The target is a LuxR-family two-component transcriptional regulator from Chitinophagaceae.

Target sequence: MPDTRYIAIVDDHTMFRKGLAALVNLFPRYEVLFQASDGREMIERLKYQRLPDIILLDVTMPRMDGYEAAEWLRQHQPDIHVLALSTMESEIAIIKMIRHGAKGYILKDAEPEELKLAFDEVCSRGFFFNDLVTRKVMQSISQLVNENSPLHALVKLSQRELEFIRRACSEKSYQEIAKEMFVSERTVDGYREALFRKLNVSTRVGLVLYAVKHNLVVI

Starting binder: MKVIVTKNVSKIVDTKRDAAIVVYKILNETGGDINAELKELEVEEKDGKYYVEAEMNVVVEVEQ

The two are predicted to dock like this:
Amino acid sequence: MPDTRYIAIVDDHTMFRKGLAALVNLFPRYEVLFQASDGREMIERLKYQRLPDIILLDVTMPRMDGYEAAEWLRQHQPDIHVLALSTMESEIAIIKMIRHGAKGYILKDAEPEELKLAFDEVCSRGFFFNDLVTRKVMQSISQLVNENSPLHALVKLSQRELEFIRRACSEKSYQEIAKEMFVSERTVDGYREALFRKLNVSTRVGLVLYAVKHNLVVI
Amino acid sequence: MKVIVTKNVSKIVDTKRDAAIVVYKILNETGGDINAELKELEVEEKDGKYYVEAEMNVVVEVEQ
């Protein structure tokens, strides 16, 4: 009998996470080792439990997002296979998770059979690259090396900078945005200044037009 | 003193998926290290194979 493989699930959506754990525990030879609601809790559990073989890692989480968590794992626990879980098909999200060490990227609406296949392939081959990931990686090649391309700049943006962009595409004042993001107005000023520099825009209107043009928001 | 060192990768693989995996490894090497910059990355399909070529510039601190 092959040995049991251990899975950890890191996702801030409680009902989804618990349902996913129940599903995974139905897979032969797989068992959920622990669940965590964010990257900080994940790190704490890794200190006091055996290491999982695979971590299913949500991309969008509070306090420590999926990109930060993936990077920490790449640096501190490189033998653990990270599989990203997301509702997003965006080229940016996929490429960023890959750059931070994810071995695969799975949509949260994927069929259970795809998740099982992903576990099997990651354990046997070290990667699960479905048609989505393969296509996005291959399509992005020229943009990733072009310093003037939007993709080149966008993959270097933090999740907090991306969240700021989405909220700035509204009628909200910067003070209201700071309140919603639980940061100071000084911090929001920092996001704005960094984004104006990185994206080569000079006004909030310019930032909004950039975001719409590159599909960072839905109006 | 900081100097730039050029690193090159050349791989031939049989499938588009395997080419994407090679590209993934290259992106991963440059994704978390601010001292590494991807300069060139090309994938060419020829005669049923995929040729992956990459050039990265790595900034290295030299003692003195």

All structures and binding effects described here were computed, not measured.

The first mutant, V23I/K39M, left computed binding about where it started. It enlarged a hydrophobic side chain on the binder's helix and removed a charge from its second strand, but like the starting design it had no reliable docking position.

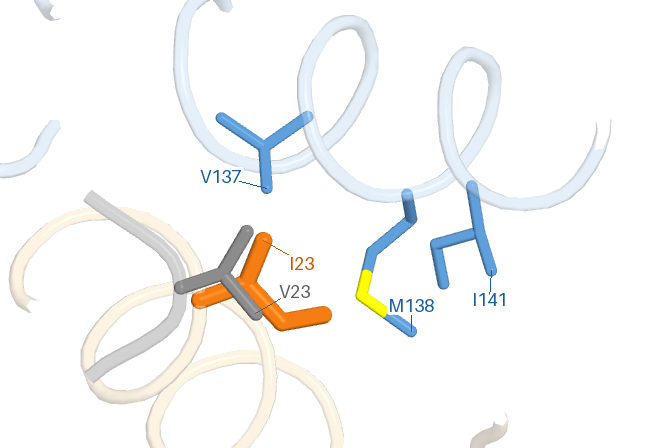
V23I near target V137, M138 and I141, with the old side chain gray, the new one orange and target residues blue. The close-ups each come from a single predicted structure, whose polar contacts are dashed; the discussion ignores those that don't recur across predictions.

L27F/K39E made no real difference to predicted affinity. An aromatic ring on the helix and a charge reversal on the strand still left the binding mode unresolved.

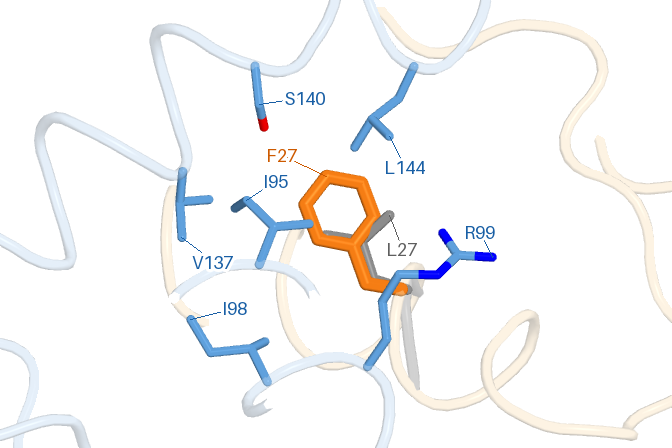
L27F with target I95, I98, R99 and L144.

A20S/L27E was less likely to bind than the start, by the model. Both mutations made hydrophobic helix positions polar, which may have been the cost, but there was no dependable complex to check this against.

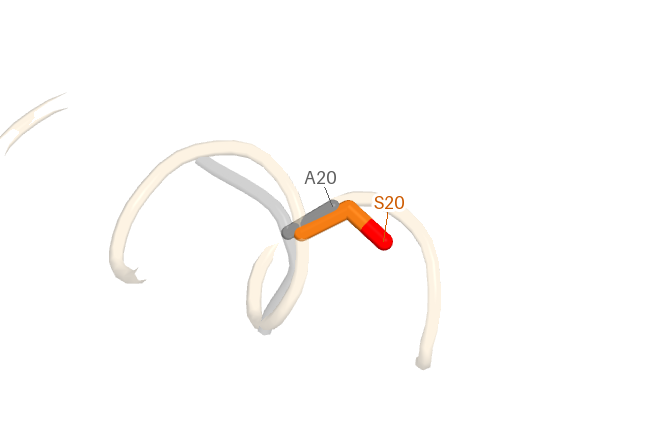
A20S with old and new binders superimposed and no target residue close enough to draw.

With K39T, the modelled interaction was essentially unchanged. The binder could now be placed on the target, but the threonine only grazed target V145.

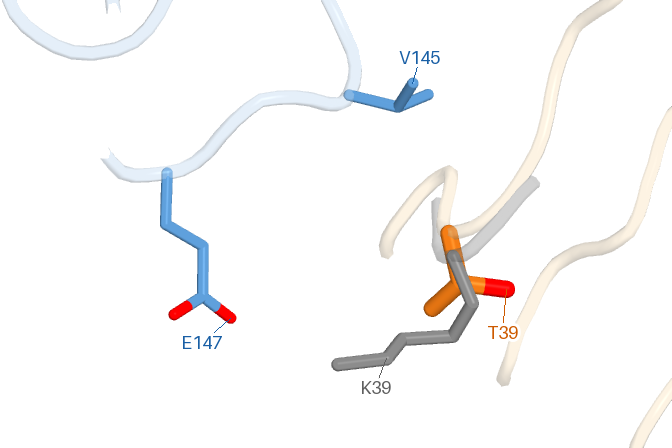
K39T with target V145 and E147.

G31L/E40Y had little effect on computed binding. Adding bulk to the loop after the helix and to the second strand gave no trustworthy complex, so the starting design stayed.

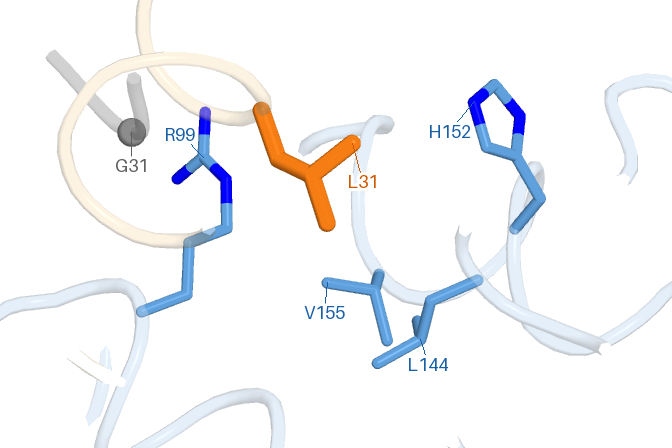
G31L with target R99, L144, H152 and V155.

A19V was expected to enhance affinity and became the best design so far. The previously unplaced binder now docked with V19, on its helix, against target M138. Valine's extra methyl groups plausibly gave the flexible, nonpolar methionine more surface to rest on.

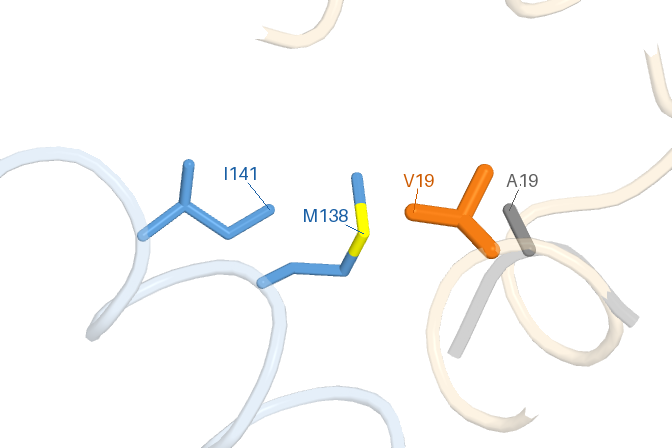
A19V with target M138 and I141.

K25F/L41E, built on A19V, sent computed binding sharply down. Binder K25 had lain against target F127, and L41, on the second strand, against target I141. The mutant had no settled position. Putting a carboxylate against an isoleucine seemed the likelier problem, though the two mutations were not separated.

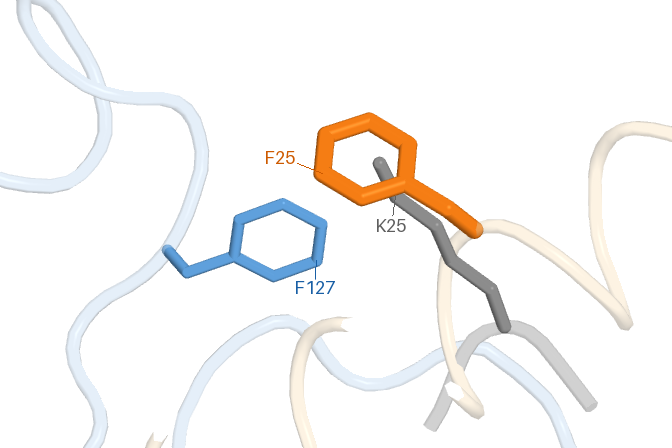
K25F superimposed on the earlier complex, with target F127.

Y24G/N28Y was a far better predicted binder and was carried forward. On the helix, Y24 had contacted target I98, G101, K103, F127 and F129 and hydrogen-bonded to the G101 backbone. Glycine only brushed I98, F127 and F129. Binder Y28 took over the packing against G101, K103 and F127, keeping a backbone hydrogen bond to target R74 but giving up the asparagine's bonds to the I98 and R99 backbone.

Elsewhere, binder D18 gained a salt bridge to target R125, A20 reached target T134 and L27 reached target I95, while I21 lost target F129. Removing the bulk at 24 may have let the helix seat better, but this mutant alone could not assign the credit.

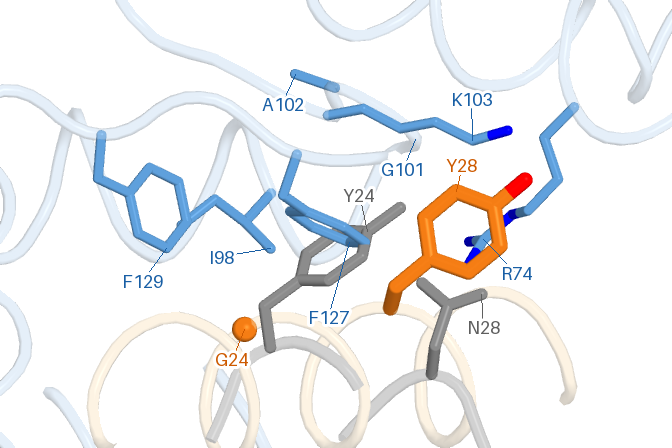
Y24G/N28Y with target R74, I98, G101, K103, F127 and F129.

A20E made the modelled interaction much weaker. The binder's alanine had nestled among target F129, T134 and V137, and with glutamate there was no reliable docking. That snug, largely nonpolar site probably could not take a longer, charged side chain.

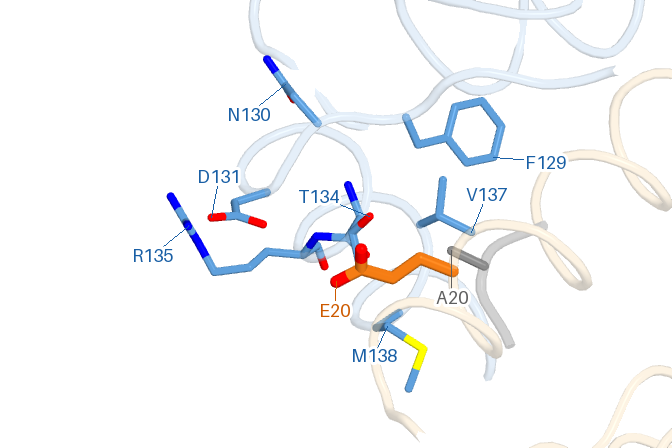
A20E superimposed on the earlier complex, with target F129, T134, V137 and M138.

Predicted affinity held roughly level with T30I/L41W, which was not kept. Binder W41 sat against target I141 as leucine had. I30, at the helix end, only skimmed target R99, and the backbone hydrogen bonding to that arginine passed to binder G31 and G32. Binder A20 traded target F129 and V137 for M138, and L27 lost target L144, so gains and losses may have cancelled.

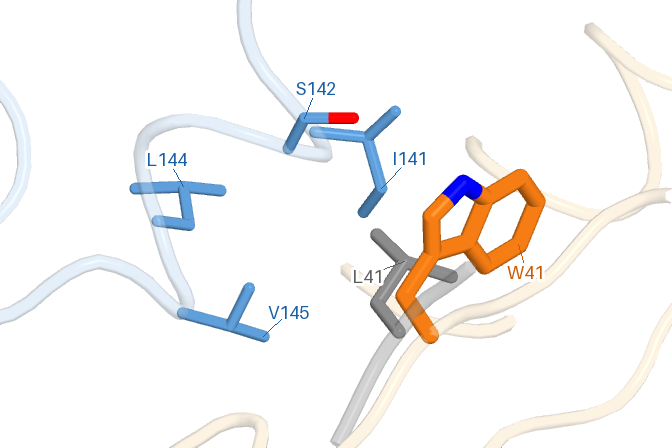
L41W with target I141, S142, L144 and V145.

Computed binding went up with K16E/I34T, the next best design so far. Binder position 16, on the helix, leaned on target M138 with either charge. The visible change was in the loop: I34 had contacted target E161, Y191 and K198, whereas T34 lay against target R74. Binder G32 and D33 gained backbone hydrogen bonds to target R99 and E71 respectively, although D33 also brought its negative charge near E71. The repositioned loop could explain the gain, but neither mutation was tested alone.

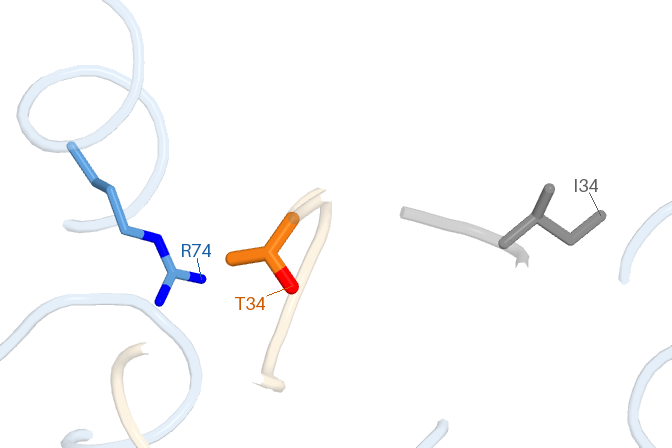
I34T with old and new binders superimposed, beside target R74.

Y28N, a return to the original residue, made the modelled interaction stronger and was kept. Like tyrosine, the asparagine contacted target G101 and F127 and kept the backbone bond to R74. It also hydrogen-bonded to target K103 and the backbone of I98 and A102, so a compact amide seemed to suit these exposed polar groups better than a ring. Binder R17 gained a hydrogen bond to the target F129 backbone, and I21 regained its contact with F129. In hindsight, this pointed to Y24G as the useful half of the earlier pair, although the background had since changed.

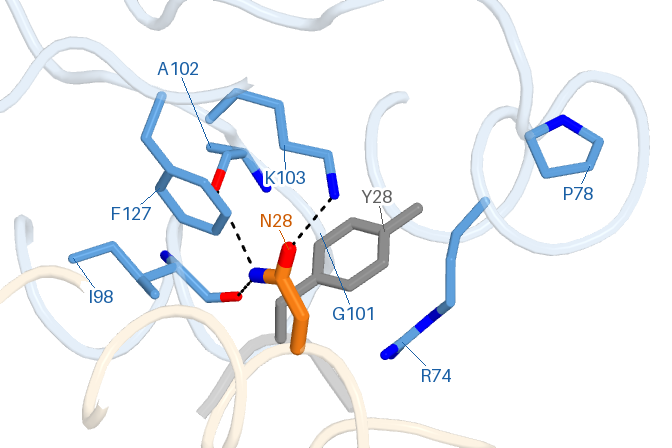
Y28N with target R74, I98, G101, A102, K103 and F127.

L27P/L41I was expected to reduce affinity severely. Binder L27 had fitted among target I95, I98, R99 and L144, and L41 against target I141, but the mutant could not be placed reliably. Proline, which disrupts helices and lacks leucine's reach, was the more obvious suspect, though L41I may have contributed.

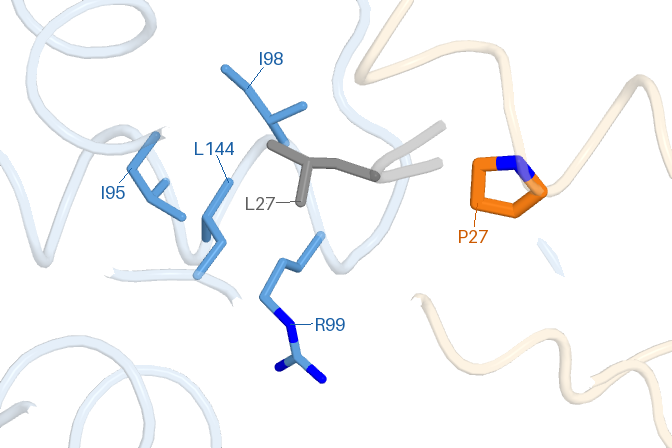
L27P superimposed on the earlier complex, with target I95, I98, R99 and L144.

By the model, E16R/G31L was far less likely to bind. Binder R16 still touched target M138. In the loop, G31's backbone bond to target R74 gave way to one from L31 to target R99, with the leucine against target V155. Binder N28 and T34 lost their links to R74, and D33 its backbone bond to E71. The loop may have needed glycine's flexibility, but an effect of the charge reversal could not be excluded.

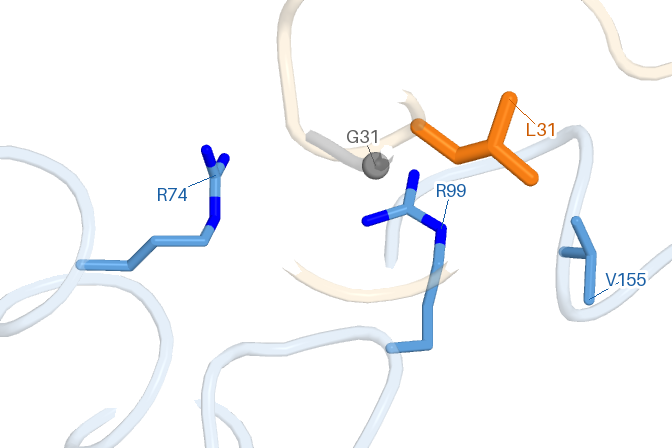
G31L with target R74, R99 and V155.

E16H barely moved computed binding and was not adopted. Histidine rested on target M138 just as glutamate had, suggesting that this binder position did not need a negative charge.

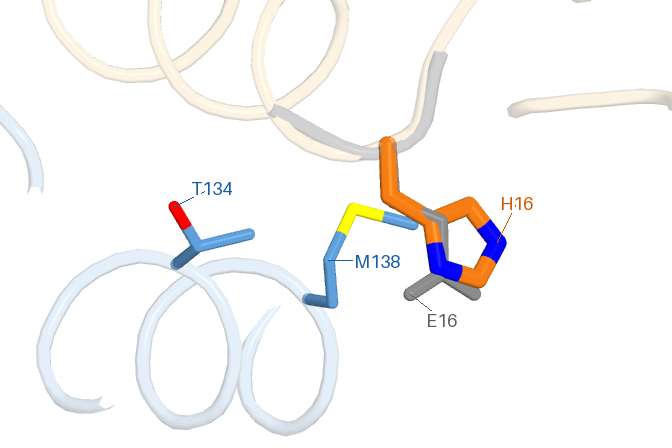
E16H with target T134 and M138.

K25W was about as good a predicted binder as the best design so far, which stayed in place. Tryptophan lay against target F127 as lysine had, with no evident benefit. Tolerance of a ring here also pointed to L41E as the likelier cause of the K25F/L41E drop.

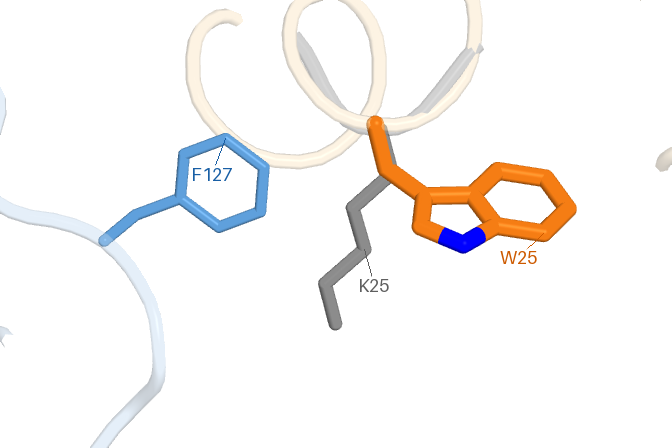
K25W with target F127.

The best design overall was K16E/A19V/Y24G/I34T, with a confidently modelled interface and far stronger predicted binding than the start.

Final binder: MKVIVTKNVSKIVDTERDVAIVVGKILNETGGDTNAELKELEVEEKDGKYYVEAEMNVVVEVEQ

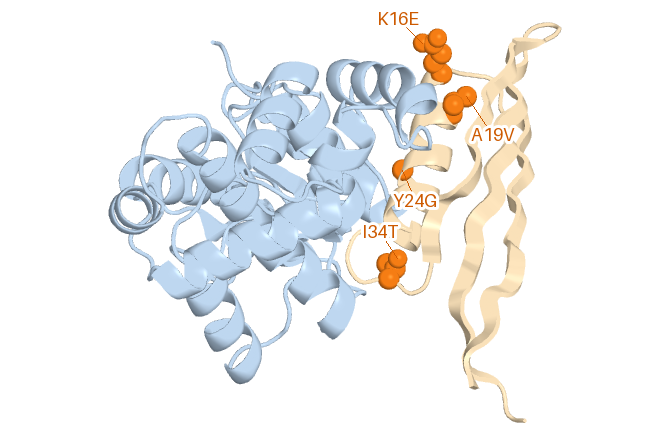
The whole final complex, with the target pale blue, the binder pale orange and side chains that differ from the start as orange spheres.

For this target, the predictions favor a helix with a closely fitting nonpolar face: binder V19 on target M138, a small A20 among F129, T134 and V137, V23 on V137 and I141, and L27 against I95, I98, R99 and L144. Minimal bulk at binder 24 appears helpful, and the second strand adds hydrophobic cover for target I141 through L41 and V43, and for V145 through L38.

Around that core, the favored polar contacts are binder N28 to target K103 and nearby backbone, D18 to target R125, and R17 to the target F129 backbone, with the G31 to T34 loop lying along target E71, R74 and Q75. Binder positions 16 and 25 look fairly permissive. The clearest thing to avoid is glutamate at binder 20. On the weaker evidence of paired mutations, the predictions also disfavor charge at 27 or 41, proline at 27 and bulk at 31.